The target was an AMMECR1 domain-containing protein from Trypanosomatidae, possibly represented here by a single domain. Its binding site centred on an exposed β-strand, flanked by loops, a helix and further strands.

The target sequence was: MTTLATPDMAAYCFDVILAKLKNTNTPQCPSSIPNTSSPIFVTYKVLPNDDLRGCIGSFMSLPLHEQLRNLASAAAFEDSRFPPIDINELPQLLCTVSLLHSFESCSKWDDWIIGTHGIIITYKQRSSTYLPSVAVEQGFDHLQTVKGLLAKGGYHGPIDGKVLSSIQMNRYQVSSTSIKFKEKQLLKA

The starting design, a 65-residue minibinder, was: MPLELSEEEKRRLRERYKGRLAKIVRDEDGYMFLFAVKDMPAKFALPVTNKKVEEKIDEFLRFVQ

Structure prediction before any mutation:
Amino acid sequence: MTTLATPDMAAYCFDVILAKLKNTNTPQCPSSIPNTSSPIFVTYKVLPNDDLRGCIGSFMSLPLHEQLRNLASAAAFEDSRFPPIDINELPQLLCTVSLLHSFESCSKWDDWIIGTHGIIITYKQRSSTYLPSVAVEQGFDHLQTVKGLLAKGGYHGPIDGKVLSSIQMNRYQVSSTSIKFKEKQLLKA
Amino acid sequence: MPLELSEEEKRRLRERYKGRLAKIVRDEDGYMFLFAVKDMPAKFALPVTNKKVEEKIDEFLRFVQ
Repeated sequence: MTTLATPDMAAYCFDVILAKLKNTNTPQCPSSIPNTSSPIFVTYKVLPNDDLRGCIGSFMSLPLHEQLRNLASAAAFEDSRFPPIDINELPQLLCTVSLLHSFESCSKWDDWIIGTHGIIITYKQRSSTYLPSVAVEQGFDHLQTVKGLLAKGGYHGPIDGKVLSSIQMNRYQVSSTSIKFKEKQLLKA
Repeated sequence: MPLELSEEEKRRLRERYKGRLAKIVRDEDGYMFLFAVKDMPAKFALPVTNKKVEEKIDEFLRFVQ
């Protein structure tokens, strides 16, 4: 069973950081959110311009309740690119939760879909990854993407059929959902 | 037992991973290590709860390079 991102996951992230800002106990994650293990990212942006405010993720597949709690807090208060989020900012924030799922081995270096899949390559014991959005944002085709990942992992030589057949590749997908702080009230029953 | 790192151990980790390790955050059973990865918009979190800290960081950094 694949757990996908749901709006109540993003709402819980806001509940976590609100509790920390009010110096109250962190709420338990609702049981409606399954505690399956996934890699996740938590992102805050400032509306209306969608300016990045914090983004922390993990590629470790850990139980979702602790992942959400820890990364909601880290993205709000521990992203050193930004000062810690202040309680007065909350009404202007958008929270996005992204779950990585459907990890699969690829049979060939081009066995993935641009825009759908992130990819992980391993070549000569060095691994690197791009999220699904990278190839789209850069305008890369499959070969350009693989070349970029090889370079990121330290390989700058010629890319021929022997190199391409030597790459170990996995692909994955990302499920994302976003909620505005002002909207989380609408999710309560 | 929760993992505890001395200030000297933390200082050695910051020096060893200079340029990559952005922050060491205390967690309930250990630490969350936050890494900057070039050309990625996110910081990356690695929780560690046992004394194999450098082994886990090295493994992680080989993955996300």

All structures and effects described here came from computation and were not measured experimentally. Each round introduced one mutation into the running best and compared the variant with it.

The first round made K43R in the binder's third strand. Lys43 formed backbone hydrogen bonds with target Cys55 and Gly57, rested against Ile56 and lay near the like-charged Arg81. In short, predicted binding was far better. Arg43 kept these contacts and also packed against target Arg81, suggesting that its broad guanidinium group added enough contact to offset the repulsion. K43R was carried forward.

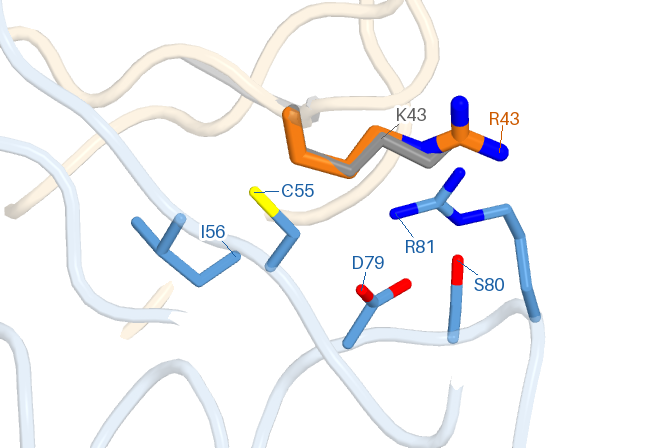
K43R is shown with target Cys55, Ile56 and Arg81, with the old side chain in gray, the new one in orange and target residues in blue. In every panel, a dashed line is a polar contact in that particular model; a bond that most other predictions lack is treated as absent in the text.

The second round tested P41Q at a binder loop proline whose backbone hydrogen-bonded to target Arg81. The mutation was predicted to leave the binder holding the target far less tightly. No reliable bound arrangement emerged; the proline ring may have held the loop in shape ahead of the pairing strand.

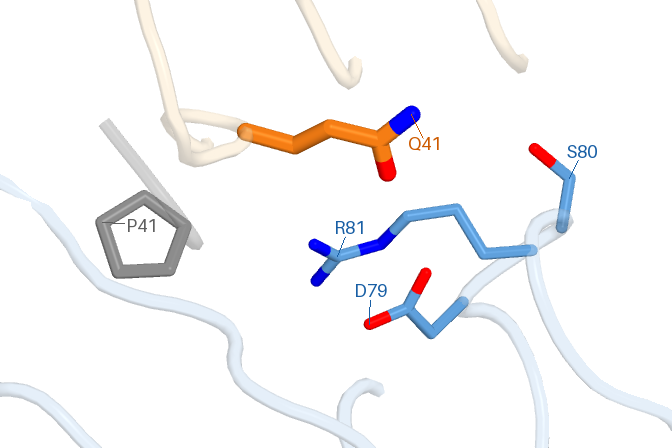
P41Q is laid onto the earlier design's pose, beside target Asp79, Ser80 and Arg81.

In the third round, R43Y put an aromatic ring in place of the arginine lying against target Ile56 and Arg81. Computed binding deteriorated sharply versus the running best. Tyr43 kept the packing and backbone bonds and added a hydrogen bond to target Ser80, so the contacts did not explain the loss.

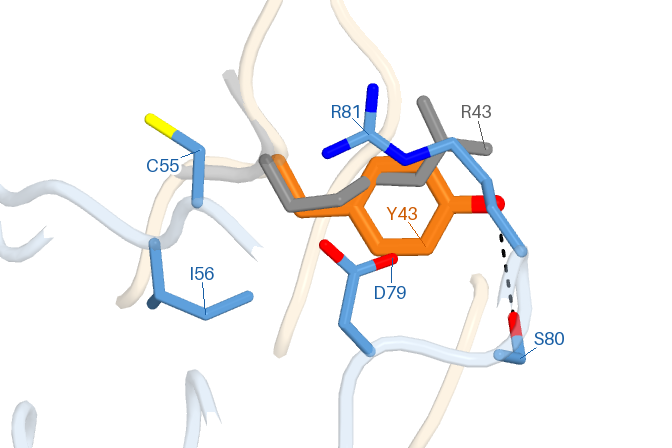
R43Y is shown with target Ile56, Ser80 and Arg81.

The fourth round, A45Y, enlarged a third-strand alanine whose backbone bonded to target Gly57 and Ser58. Against the running best, the variant's predicted binding was judged far worse. The binder could not be placed with confidence, perhaps because the ring found no room between the paired strands and the target helix.

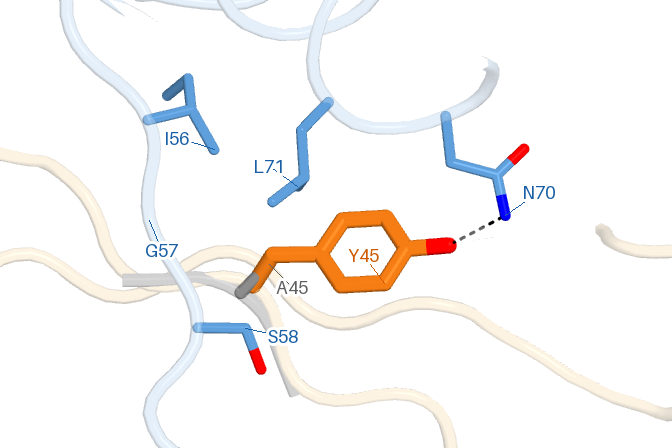
A45Y is shown with target Gly57, Ser58, Asn70 and Leu71.

The fifth round concerned K23L in the binder's first strand, where Lys23 lay against target Glu78 and formed a salt bridge with it. The consequence was a large fall in modelled binding. The complex had no dependable geometry, plausibly because leucine could not supply the charge pairing that helped to orient the binder.

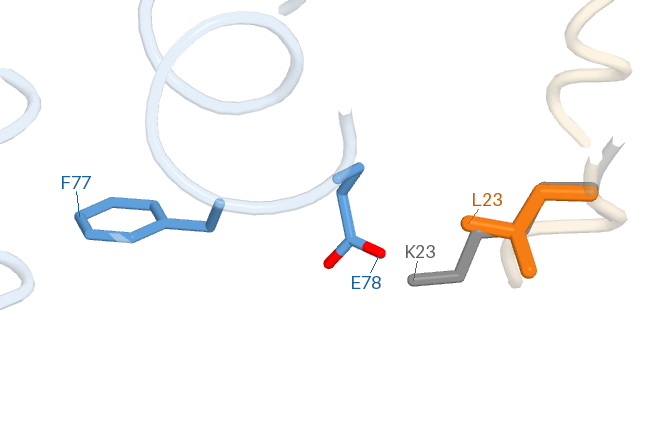
K23L is shown with target Phe77 and Glu78.

The sixth round changed the binder's neighbouring Ala22, which only grazed target Ser80. Once A22N was introduced, the design became a weaker binder in the prediction. Asn22 was equally peripheral, and its contacts offered no clear reason for the decline.

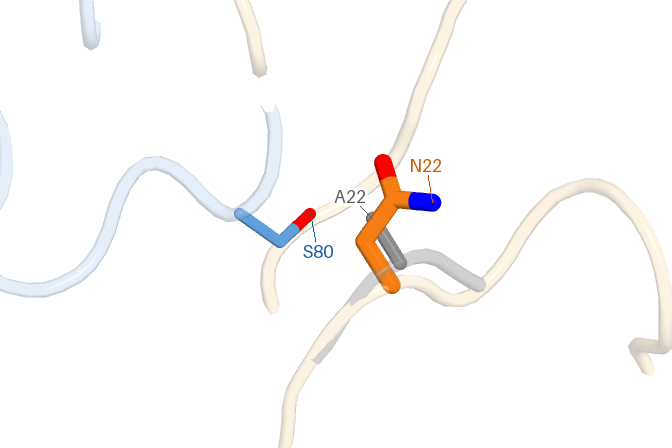
A22N is shown beside target Ser80.

The seventh round tried A45L at the alanine bonded to target Gly57 and Ser58. Put briefly, the computed result was far worse. Leu45 reached target Ile56 and Leu71 and kept the Gly57 bond, but lacked the one to Ser58. Together with the tyrosine result, this suggested that bulk here disturbed the fit of the strands, even when it added hydrophobic contact.

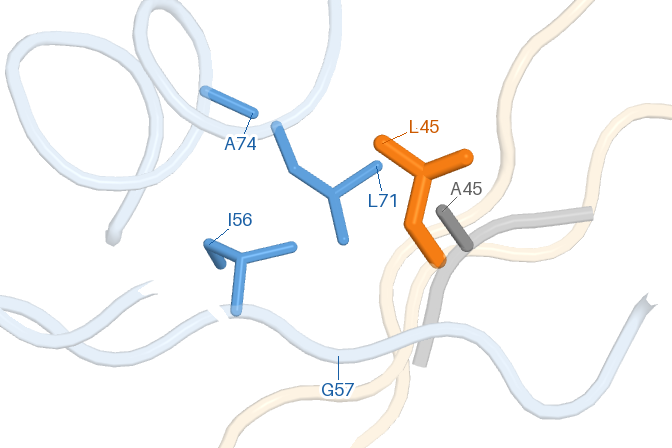
A45L is shown with target Ile56, Gly57 and Leu71.

In the eighth round, F44D placed a carboxylate where the binder's third strand met target Phe41 and Phe59. The resulting binder was expected to hold the target less tightly. Asp44 touched target Phe59 and hydrogen-bonded to its backbone, but lost Phe41. Binder Lys38 and Phe60 gained contacts with target Lys152 and Met60, respectively, which apparently did not repay the cost of putting a charge against an aromatic patch.

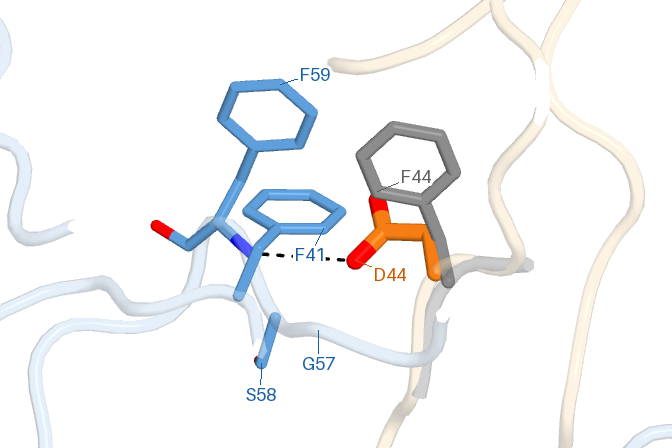
F44D is shown with target Phe41 and Phe59.

The ninth round made A42I at a binder loop alanine nestled against target Phe41 and Cys55. Predicted binding deteriorated relative to the running best. Ile42 met the same two residues, so its branched side chain may have crowded the site without finding a new partner.

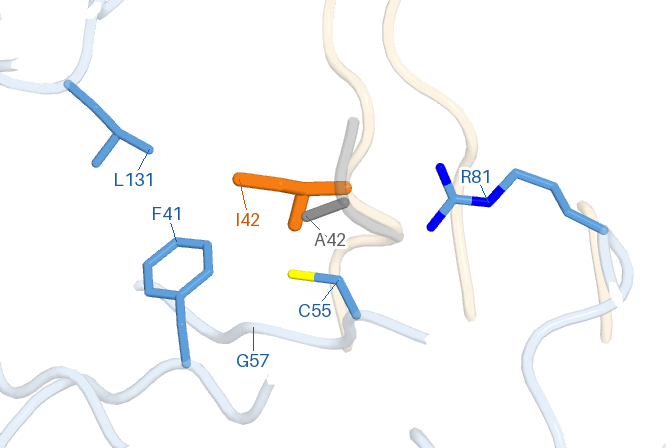
A42I is shown with target Phe41 and Cys55.

The tenth round, F63I, altered the binder's second helix, where Phe63 rested on target Phe59 and Ile120. Compared with the running best, its modelled binding was judged worse. Ile63 lost both contacts and merely brushed target Ser127 and Ser128, probably lacking the reach and flat face of the ring.

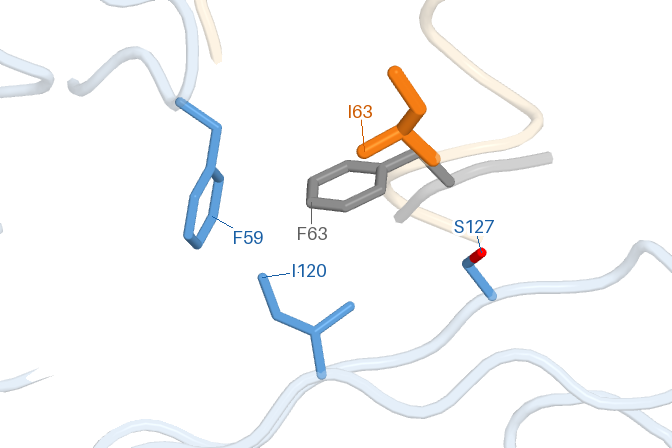
F63I is shown with target Phe59, Ile120 and Ser127.

The eleventh round examined F44I, exchanging the ring that contacted target Phe41 and Phe59 for an aliphatic side chain. Here the consequence was a large improvement in predicted binding. Ile44 retained both partners, and binder Met40 gained contact with target Phe59, although binder Ala45 lost its bond to target Ser58. Isoleucine favors β-strands and may have steadied this one while keeping the aromatic patch covered. F44I joined K43R in the running best.

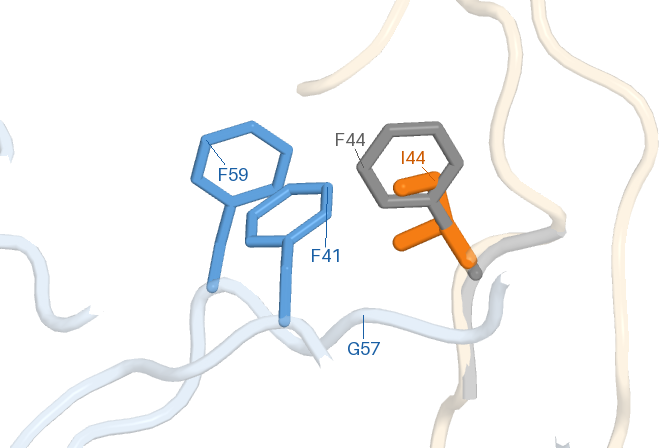
F44I is shown with target Phe41, Gly57 and Phe59.

The twelfth round turned to Leu34 in the binder's second strand, which lay against target Ile56 and Glu78. With L34H introduced, the design was computed to be a weaker binder. His34 made only glancing contact with target Ile56, Ala74 and Glu78, suggesting that a flat, polar ring filled this space poorly.

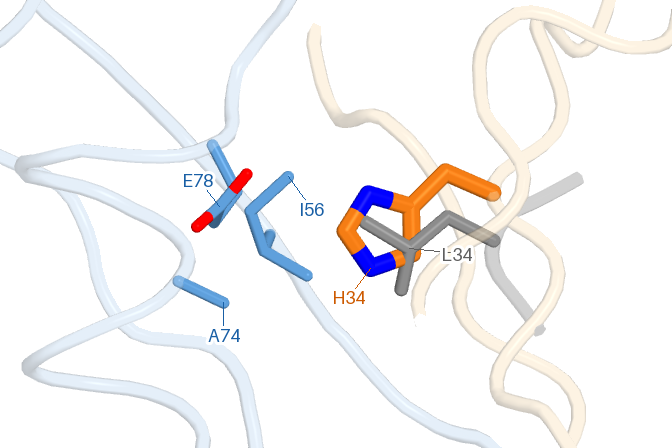
L34H is shown with target Ile56, Ala74 and Glu78.

The thirteenth round made R43W at the arginine packed against target Ile56 and Arg81. In a word, the prediction was worse. Trp43 kept those partners and the backbone bonds while adding target Asp79 and Ser80. Elsewhere, binder Met32, Ala42 and Ala45 gained contacts with target Ala74, Ile56 and Ser58, respectively. These gains left the decline unexplained, although it echoed the result with tyrosine.

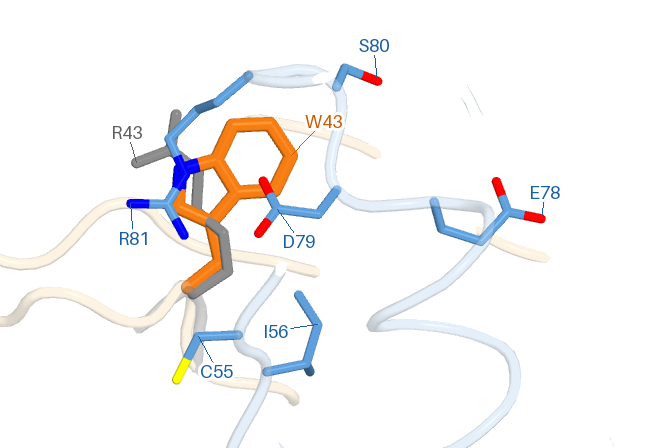
R43W is shown with target Ile56, Asp79, Ser80 and Arg81.

In the fourteenth round, L34V shortened the leucine that met target Ile56 and Glu78. This was predicted to leave the binder attached less tightly. Val34 scarcely reached either residue, so length probably mattered as well as hydrophobicity. Contacts also shifted further away: binder Lys38 and Arg62 lost hydrogen bonds to target Lys152 and Ser127, while binder Ala45, Phe63 and Val64 gained contacts with target Ser58, Thr129 and Lys152.

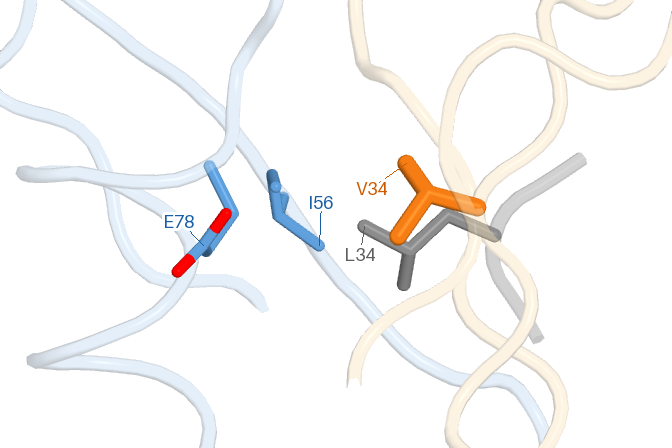
L34V is shown with target Ile56 and Glu78.

The fifteenth round, A42S, added a hydroxyl to the alanine facing target Phe41 and Cys55. Modelled binding fell below that of the running best. Ser42 kept both contacts and added target Ile56, and binder Ala45 regained its bond to target Ser58. The contacts alone did not account for the loss, but partly burying an unpaired hydroxyl may have been costly.

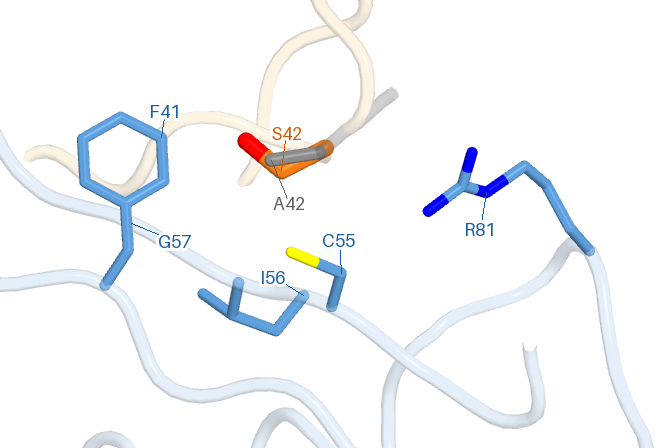
A42S is shown with target Phe41, Cys55 and Ile56.

The sixteenth round tested R43L, removing the charge from the side chain beside target Ile56 and Arg81. Its predicted binding was judged about equivalent to that of the running best. Leu43 preserved the backbone bonds and the contact with target Ile56, and exchanged Arg81 for Asp79; binder Ala42 also reached target Ile56. Relief of repulsion may have balanced the lost packing. Arg43 was retained in the binder.

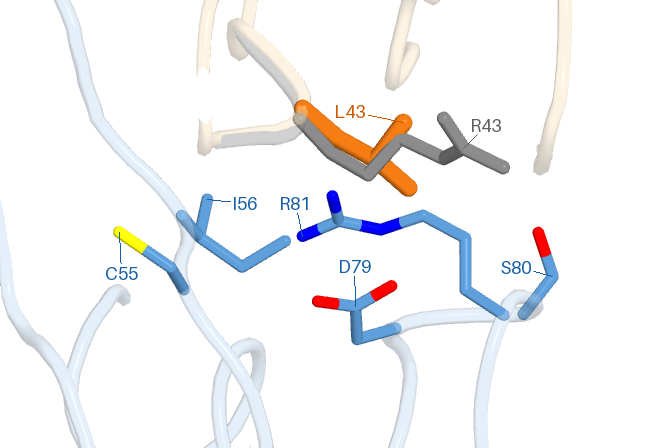
R43L is shown with target Ile56, Asp79 and Arg81.

The seventeenth round concerned D27I, at a binder loop aspartate that hardly met target Asn70. Its effect was an improvement in computed binding. Ile27 settled against target Asn70, binder Met32 gained contacts with target Asn70 and Leu71, and binder Ala45 recovered its bond to target Ser58. Replacing a strongly hydrated carboxylate probably let this edge sit closer to the target helix. D27I was kept.

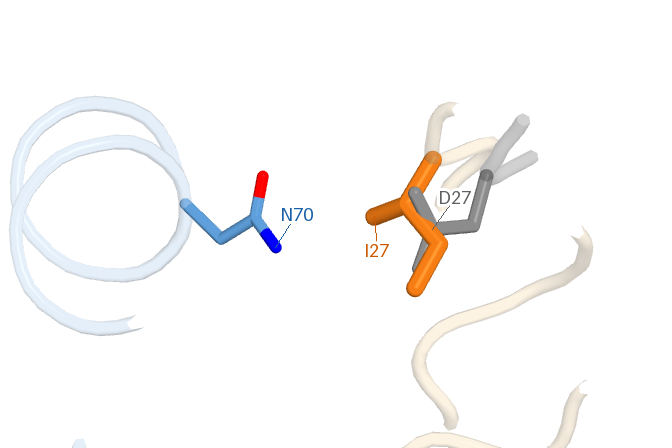
D27I is shown beside target Asn70.

The best design overall combined K43R, F44I and D27I. Its interface was modelled with confidence, and its predicted binding was far better than that of the start.

Its sequence was: MPLELSEEEKRRLRERYKGRLAKIVRIEDGYMFLFAVKDMPARIALPVTNKKVEEKIDEFLRFVQ

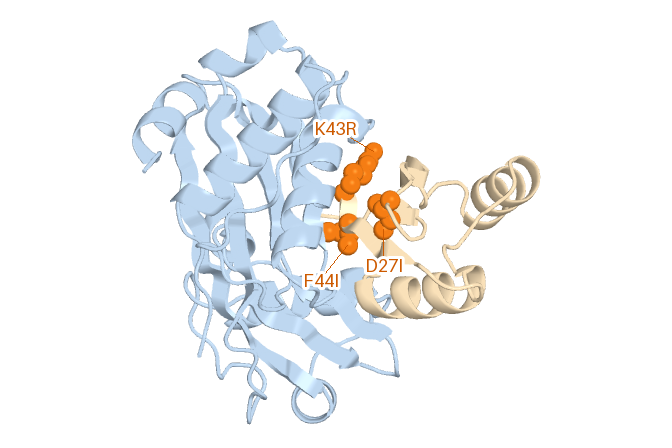
The whole final complex is shown with the target in pale blue, the binder in pale orange and the side chains changed by D27I, K43R and F44I as orange spheres.

Taken together, the predictions favored a binder strand paired with target Cys55 and Gly57 through the backbone of positions 43 and 45. Along this stretch of the binder they preferred proline at 41, alanine at 42 and 45, arginine or leucine at 43, and isoleucine at 44 against target Phe41 and Phe59. Around it, they favored binder Lys23 paired with target Glu78, Leu34 reaching target Ile56, Phe63 against target Phe59, and Ile27 beside target Asn70. They disfavored bulk at binder positions 42 and 45, aromatic rings at 43, polar replacements at 34, 41, 42 and 44, asparagine at 22, smaller side chains at 34 and 63, and loss of the positive charge at 23.